The target is the C-terminal domain of beta-galactosidase from Lactiplantibacillus plantarum, an enzyme family best known for splitting lactose. The binder is a nanobody of 113 residues. Both are numbered sequentially along the chains shown here.

Target: MAARTDTDFLDAFYERLATSLALKPALPVIKANAKVSIQVRENATTRYYFVINFSHRPTTVTLEVPLRQIFENQVVSGKQDLASYGVQVYMMNK

Starting design: EVQLVESGGGVVQPGGSLRLSCVASRIDISSLYIAWYRQTPGNQRDWLATIINDLQIAYADSVKGRFTVSRDNAKNTVYLQMNSLRPEDTALYYCRDAFYGYWGQGTLVTVSS

Modelled complex:
Amino acid sequence: MAARTDTDFLDAFYERLATSLALKPALPVIKANAKVSIQVRENATTRYYFVINFSHRPTTVTLEVPLRQIFENQVVSGKQDLASYGVQVYMMNK
Amino acid sequence: EVQLVESGGGVVQPGGSLRLSCVASRIDISSLYIAWYRQTPGNQRDWLATIINDLQIAYADSVKGRFTVSRDNAKNTVYLQMNSLRPEDTALYYCRDAFYGYWGQGTLVTVSS
């Protein structure tokens, strides 16, 4: 519970430590509605994004950075269509 | 810690142009992925554009064709060139590292007749 510790101090301390050790997770760069799952996996050189629409309604997602579509092997950005229950996989070099 | 500072805002008439600057300190800007955002009162920040390098630049549909991002490594600066400005472009404009940045104070752009 936040009342047992100074939440602001602990948050600041961990953020600074993570930044110093390069442990801070990257900010989200794919924006979507709540029915879209975005799973991020990475190795030392590459970051992968698995984007899944868990809705029967088509939607769009917004890529706020250029990303490579793995299956189409093309770099895309901005609004991307995502079909009902559709899946897209993107990658970028870190 | 990396610090990015926005500047170049001002008042322009519709159809006018402005160039905003995002200046980095303590690190080469060429090692950063710089994203531009803007915010109007009572709304969330809207993403506008992101530059990874001179060949990989993403734009939001709302500004594509009117706004251009460029980078000058010698001046450690990323620019947002805004052309054909409209009243709806009135906002507080921010730059940050796309993946690890924090929000700065921003620079105000007002487009009014």
């Amino acid at each position: 519970m936040a009342a047992r510790t100074d939440t602001d101090f602990l948050d600041a301390f961990y953020e600074r430590l993570a930044t110093s050790l390069a442990l801070k997770p990257a900010l989200p760069v794919i924006k979507a509605n709540a029915k879209v799952s975005i799973q991020v996996r990475e190795n030392a050189t590459t970051r992968y994004y698995f984007v899944i629409n868990f809705s029967h309604r088509p939607t769009t997602v917004t890529l706020e950075v250029p990303l490579r579509q793995i299956f189409e092997n093309q770099v895309v950005s901005g609004k991307q269509d995502l079909a009902s229950y559709g899946v897209q996989v993107y990658m970028m070099n870190k | 810690e990396v610090q990015l500072v926005e500047s170049g805002g001002g008042v322009v008439q519709p159809g006018g142009s402005l160039r905003l600057s995002c200046v980095a300190s303590r690190i080469d800007i060429s090692s950063l992925y710089i994203a531009w955002y803007r915010q109007t009162p009572g709304n969330q920040r809207d993403w506008l554009a992101t530059i990874i390098n001179d060949l990989q630049i993403a734009y939001a549909d709302s500004v594509k064709g009117r706004f251009t991002v460029s980078r000058d490594n010698a001046k450690n600066t990323v620019y947002l060139q805004m052309n054909s400005l409209r009243p709806e472009d009135t906002a507080l404009y921010y730059c940050r590292d796309a993946f690890y940045g924090y929000w700065g104070q921003g620079t105000l752009v007002t487009v009014s007749s």

The starting design sits across several strands and loops of the target. Its CDR3 reaches target residues Lys24 to Val29: Phe99 packs against Ala26, Val29, Val65 and Met92 and pairs backbone to backbone with Leu27, while Tyr100 lies on Lys24 and Ala26 and hydrogen-bonds to Arg47. Tyr102 hydrogen-bonds to Lys24. CDR2 covers the target's Pro66 with Ile52 and Ala58, and Thr50 hydrogen-bonds to the backbone of Glu64. Framework residues Tyr37 and Trp47 also hold Glu64, and Tyr33 in CDR1 rests on Met92.

Every structure here is modelled, and every effect on binding is predicted by scoring those modelled interfaces; nothing is measured. Each mutant is compared with the current lead, the best design so far, which at first is the starting design.

### Ile52 and Tyr100

Judge the I52W + Y100I mutant: does predicted binding to the target drop? Yes, it drops a long way, and the starting design remains the current lead. Ile52 in CDR2 packs on the target's Pro66, and Tyr100 in CDR3 touches Lys24, Ala26 and Arg47. The model finds no reliable placement for the mutant, so there are no new contacts to read. Isoleucine has no polar group to replace tyrosine's hydrogen bond to Arg47, which may contribute, but the two swaps are not separated.

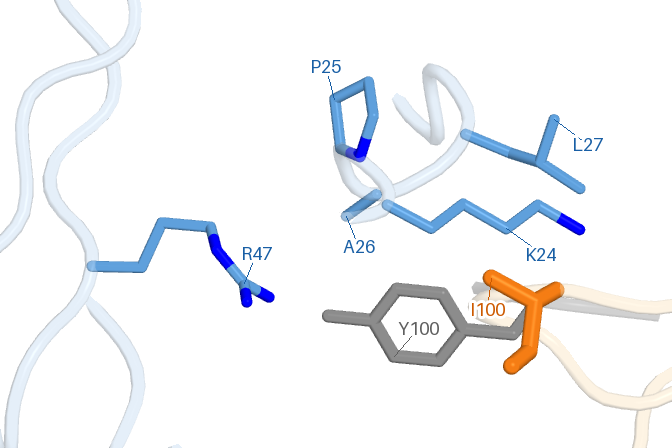
Y100I beside target residues Lys24, Pro25, Ala26, Leu27 and Arg47, with the old side chain in gray, the new one in orange and the target in blue. These views use one predicted model apiece and draw its polar contacts as dashes; a bond that most other predictions lack is treated as absent in the text.

### Tyr102

Consider Y102D. Does it raise, lower or preserve predicted binding to the target? It raises it, and Asp102 is carried forward in the new current lead. Tyr102, in CDR3, hydrogen-bonds to the target's Lys24. Aspartate replaces that bond with a salt bridge to the same lysine. The likely reason is charge: a negative side chain suits a positive one.

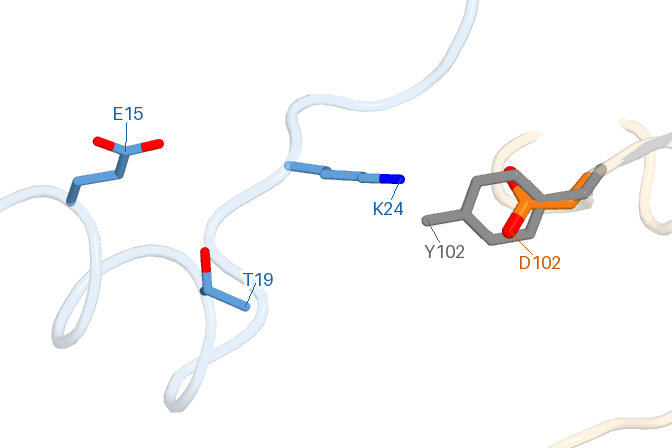
Y102D near target residues Glu15, Thr19 and Lys24.

### Ala58 and Arg96

If we make A58V and R96L together, do we lose affinity? Yes, predicted affinity falls heavily, and the lead with Asp102 stands. Ala58 in CDR2 packs on the target's Pro66; Arg96 in CDR3 only grazes Leu27. The mutant's interface is not modelled with confidence, so the contacts cannot explain the loss. Valine is bulkier than alanine and may crowd Pro66, but R96L changes at the same time and could be responsible.

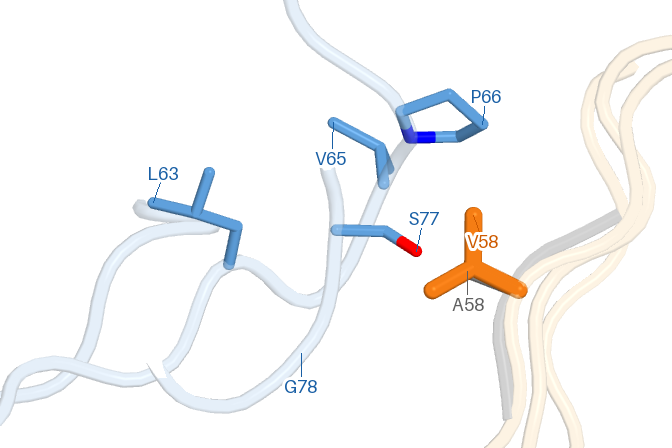
A58V near target residues Leu63, Val65, Pro66, Ser77 and Gly78.

### Tyr33 and Tyr100

Is the effect of Y33F + Y100S on predicted affinity positive, negative or null? Strongly negative, so the current lead is unchanged. Tyr33 in CDR1 packs on the target's Met92, and Tyr100 packs on Ala26 and hydrogen-bonds to Arg47. Phenylalanine keeps the ring at 33 but loses the hydroxyl; serine keeps a hydroxyl at 100 but loses the ring. That second loss is a plausible cause, since serine is too small to cover what tyrosine covers. With no trustworthy pose, it remains a guess.

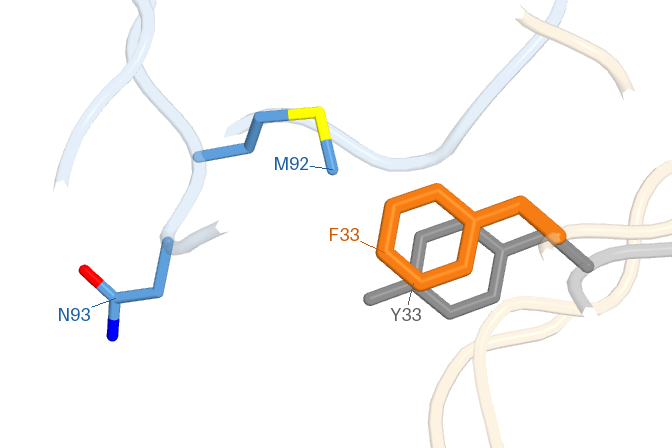
Y33F near target residues Met92 and Asn93.

### Ile52 alone

Is the I52R mutant worse at binding the target than the current lead? Yes, it is predicted to be much worse, and the lead keeps Ile52. This swap stands alone, so the result belongs to it. Ile52 packs on the target's Pro66, a nonpolar neighbor. Arginine is long and positively charged, which probably suits that spot poorly. The model does not settle on an interface for it, so the replacement contacts are unknown.

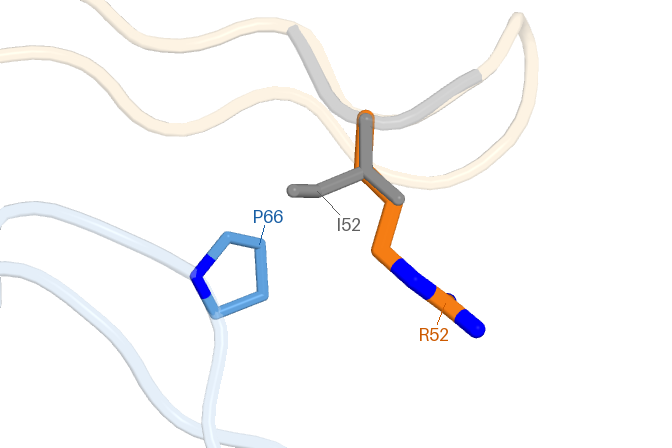
I52R facing target residue Pro66.

### Tyr33 and Ala58

Judge the Y33L + A58L mutant: does predicted binding to the target drop? Yes, sharply, and the current lead stays in place. Tyr33 rests on the target's Met92 and Ala58 on its Pro66. Leucine removes the aromatic ring at 33 and adds bulk at 58. Either change could hurt, but the pair is tested only together, and the model offers no dependable view of the altered interface.

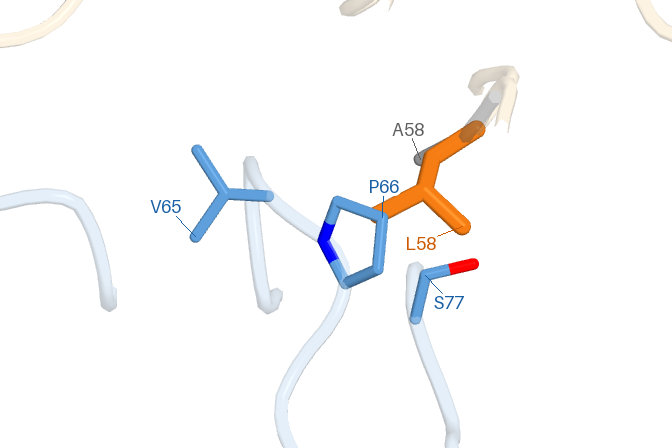
A58L near target residues Val65, Pro66 and Ser77.

### Ile52, Ile57 and Ala58

Consider I52M, I57Y and A58N made together. Do they raise, lower or preserve predicted binding to the target? They lower it by a wide margin, and none is carried forward. All three positions are in CDR2: Ile52 and Ala58 pack on the target's Pro66, while Ile57 makes only slight contact with it. All three side chains change around one proline, and the added size of Tyr57 and Asn58 may be hard to fit. The mutant's pose is too uncertain to show which swap matters.

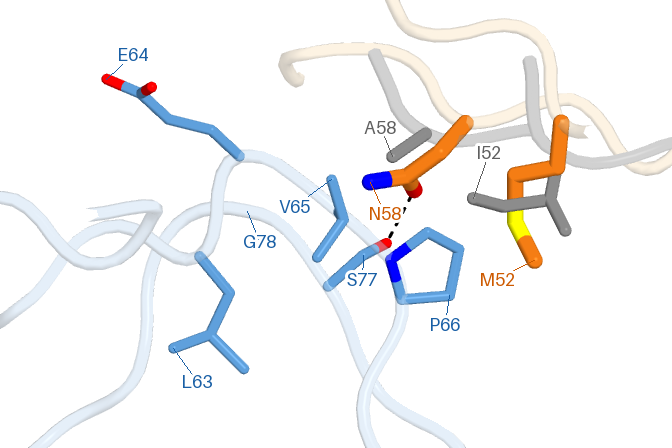
A58N and I52M near target residues Leu63, Glu64, Val65, Pro66, Ser77 and Gly78.

### Thr50, Phe99 and Asp102

If we make T50K, F99W and D102Q, do we lose affinity? Yes, the predicted loss is large, and the current lead holds. Thr50 hydrogen-bonds to the backbone of the target's Glu64 and packs on Val65. Phe99 packs on Ala26, Val29, Val65 and Met92 and pairs with the backbone of Leu27. Asp102 forms the salt bridge with Lys24. Glutamine carries no charge, so it cannot keep that salt bridge, one likely cost among three changes. No confident interface emerges to divide the blame.

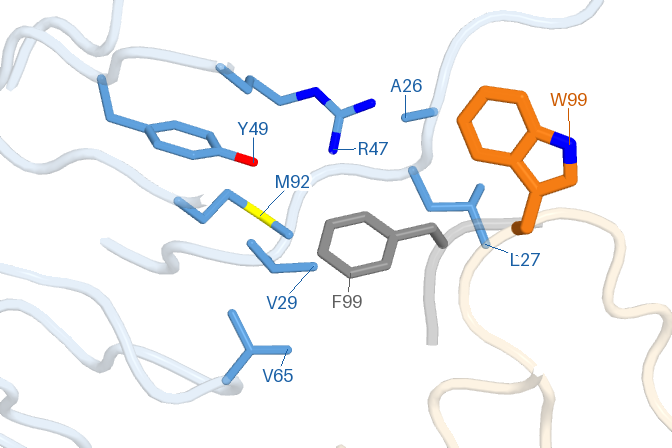
F99W near target residues Ala26, Leu27, Val29, Arg47, Tyr49, Val65 and Met92.

### Ala98, Phe99 and Gly101

Is the effect of A98F + F99W + G101M on predicted affinity positive, negative or null? Negative, and severely so; the lead does not change. These CDR3 neighbors differ in their roles. Phe99 makes broad contact with the target, while Ala98 lightly touches Leu27, Val29 and Val65, and Gly101 lightly touches Leu27. Every swap adds bulk, which may be more than this closely placed loop can take. The modelled pose is unreliable, and no single swap can be singled out.

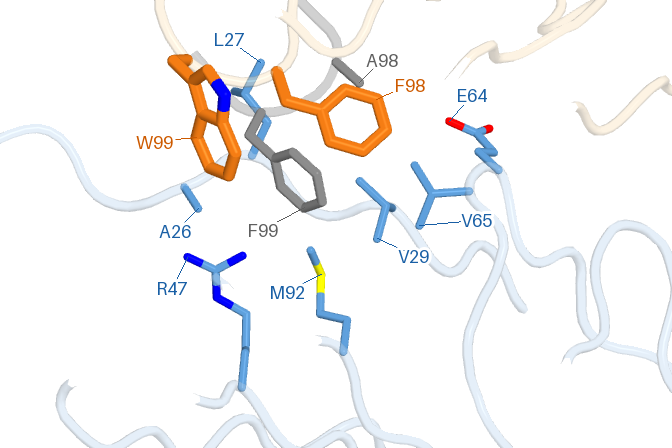
F99W and A98F near target residues Ala26, Leu27, Val29, Arg47, Glu64, Val65 and Met92.

### Asn53 and Ala58

Is the N53P + A58G mutant worse at binding the target than the current lead? No, it is predicted to be better, and both swaps enter the new current lead. Asn53 in CDR2 has no steady target contact, and neither does Pro53. Ala58 packs on the target's Pro66; Gly58 only skims Pro66 and Ser77. Elsewhere, Tyr33 now packs on Val65, Thr50 on Pro66 and Gln56 on Val75. Perhaps the smaller glycine lets neighboring residues come closer, though the pair is not separated.

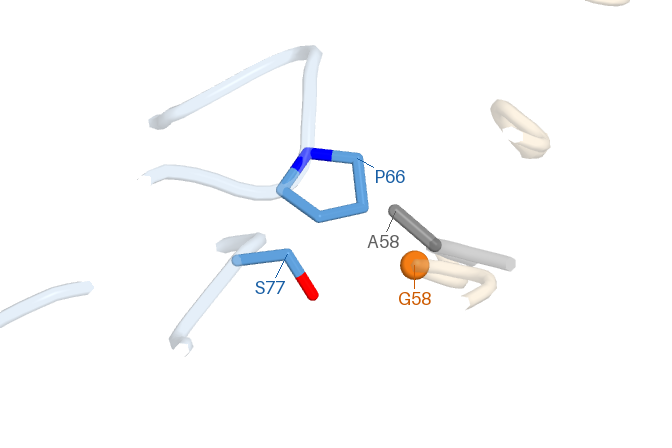
A58G near target residues Pro66 and Ser77.

### Tyr100 alone

Judge the Y100R mutant: does predicted binding to the target drop? Yes, it drops plainly, and Tyr100 stays in the current lead. Tyr100 packs on the target's Lys24, Pro25 and Ala26, hydrogen-bonds to Arg47 and bonds to Lys24 through its own backbone. Arg100 instead lies close to Arg47, and like charges repel, the probable reason for the loss. Trp47 also gives up its packing on Thr62, and Phe99 its packing on Ala26.

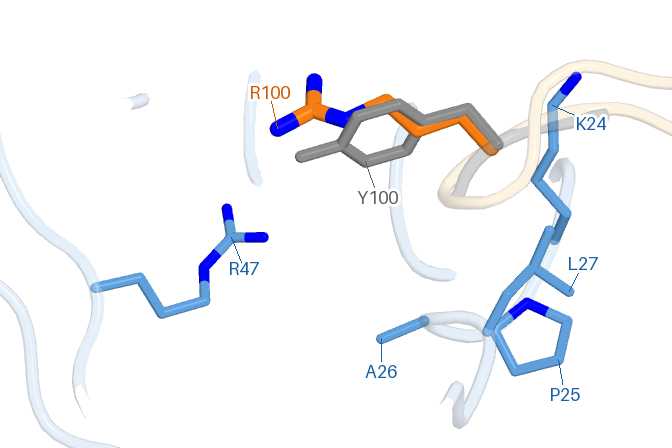
Y100R near target residues Lys24, Pro25, Ala26, Leu27 and Arg47.

### Tyr100 and Gly101

Consider Y100R with G101S. Does the pair raise, lower or preserve predicted binding to the target? It lowers it greatly, further below the same lead than Y100R alone, and the lead remains. Arg100 and Ser101 have no steady contact with the target. Phe99 loses both its packing on Ala26 and its backbone pairing with Leu27. Since G101S is the only addition to Y100R, it seems to deepen the loss here, perhaps because glycine is the most flexible residue and serine is less so.

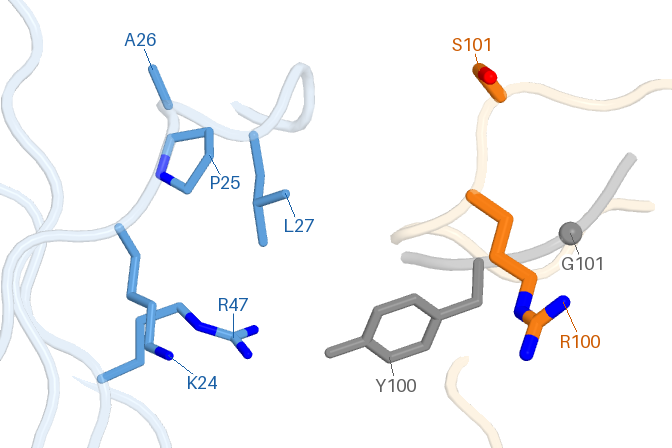
Y100R and G101S near target residues Lys24, Pro25, Ala26, Leu27 and Arg47.

### Ile52, Ile57 and Ala98

If we make I52T, I57V and A98V, do we lose affinity? No, we are predicted to gain it, and all three swaps join the new current lead. Thr52 still packs on the target's Pro66, as Ile52 does. Val57 keeps a light touch on Pro66 but not on Ser77. Val98 goes from grazing Leu27, Val29 and Val65 to packing on Val29. That added nonpolar contact is a reasonable explanation, but the three swaps share the credit.

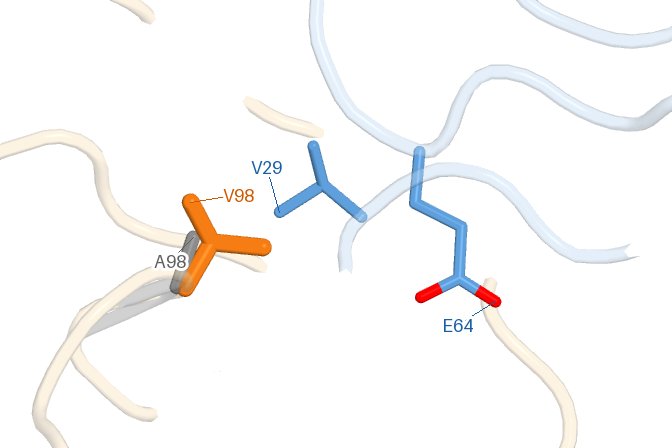
A98V near target residues Val29 and Glu64.

### Tyr33 and Tyr100 again

Is the effect of Y33T + Y100I on predicted affinity positive, negative or null? Strongly negative, so the current lead stands. In that lead, Tyr33 packs on the target's Val65 and Met92 and hydrogen-bonds to the backbone of Asn93; Thr33 scarcely meets Val65. Tyr100 contacts Lys24, Ala26 and Arg47; Ile100 merely brushes Leu27. Losing two aromatic side chains likely accounts for much of the missing contact, with the shares unknown.

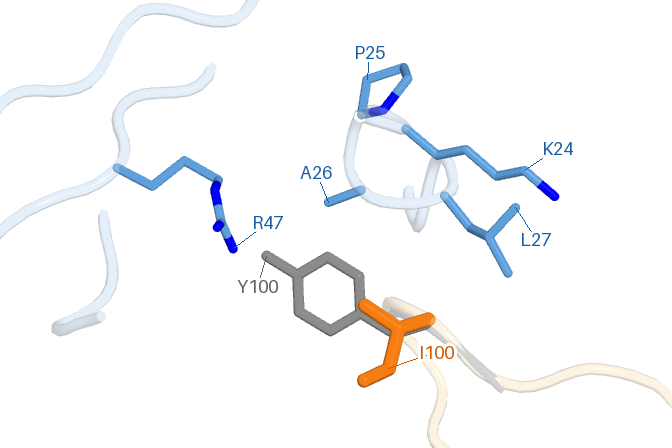
Y100I near target residues Lys24, Pro25, Ala26, Leu27 and Arg47.

### Tyr33, Phe99 and Gly101

Is the Y33G + F99A + G101M mutant worse at binding the target than the current lead? Yes, it is predicted to be far worse, and nothing is carried forward. Tyr33 and Phe99 both pack on the target's Met92, and Phe99 also covers Ala26 and Val29. Glycine and alanine are too small to fill those roles, a likely contributor. Met101 changes too, and the model gives no firm pose, so the loss cannot be divided.

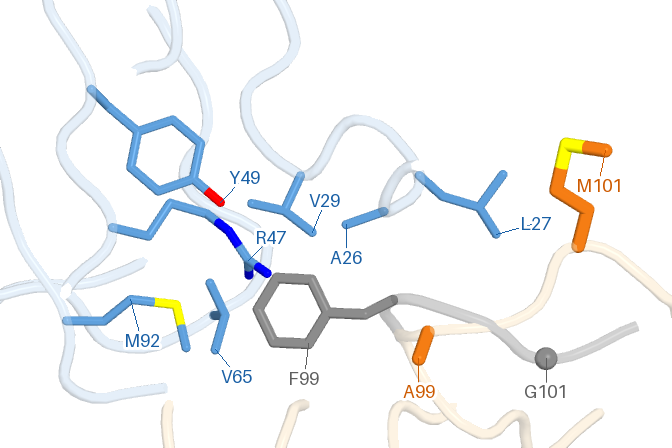
F99A and G101M near target residues Ala26, Leu27, Val29, Arg47, Tyr49, Val65 and Met92.

### Phe99 alone

Judge the F99P mutant: does predicted binding to the target drop? Yes, and by a large amount, so Phe99 stays. Phe99 packs on the target's Ala26, Val29 and Met92 and pairs with the backbone of Leu27. Pro99 loses all of this and packs on Arg47 instead. With no other swap involved, the loss belongs to this one, probably because proline is smaller and lacks the aromatic ring.

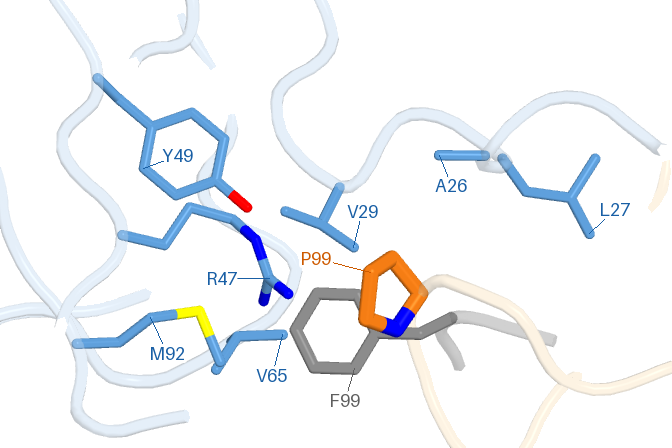
F99P near target residues Ala26, Leu27, Val29, Arg47, Tyr49, Val65 and Met92.

### What this target wants from a binder

The overall best is the lead carrying Y102D, N53P, A58G, I52T, I57V and A98V, predicted to bind far better than the starting design.

Final design: EVQLVESGGGVVQPGGSLRLSCVASRIDISSLYIAWYRQTPGNQRDWLATITPDLQVGYADSVKGRFTVSRDNAKNTVYLQMNSLRPEDTALYYCRDVFYGDWGQGTLVTVSS

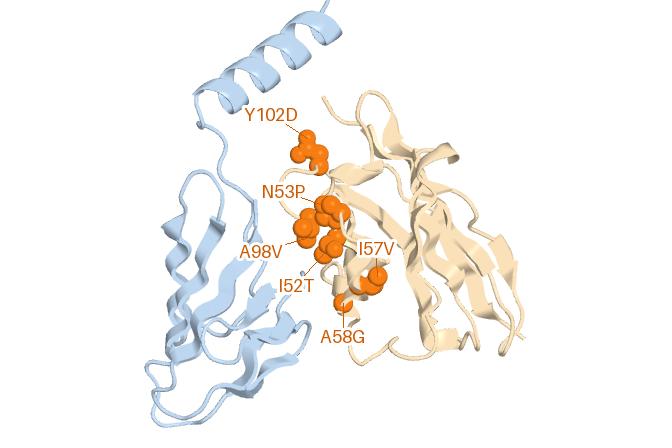
The whole final complex, with the target in pale blue, the binder in pale orange and the changed side chains as orange spheres.

The predictions favor an aromatic CDR3 core. Phe99 meets the target's Ala26, Val29 and Met92, and proline there is costly on its own; tryptophan and alanine fail only in company. Tyr100 serves Lys24, Ala26 and Arg47 with both ring and polar group, and arginine alone weakens it. At 98, valine appears in a winning trio, while phenylalanine appears in a losing one.

Around Pro66, the predictions favor modest side chains: threonine at 52 and glycine at 58, each from a winning group. Arginine at 52 is harmful by itself. Valine, leucine and asparagine at 58 appear only in losing groups, so their own effects are unsettled. Tyr33 is best kept, though its replacements are never tested alone.

Near Lys24, an acid at 102 helps on its own, although its salt bridge is not among the main contacts of the final modelled interface. Avoid adding positive charge beside Arg47. Keep Thr50, Tyr37 and Trp47 for Glu64: Thr50 changes only within a losing trio, and the two framework residues are never varied, so their importance is inferred from contacts alone.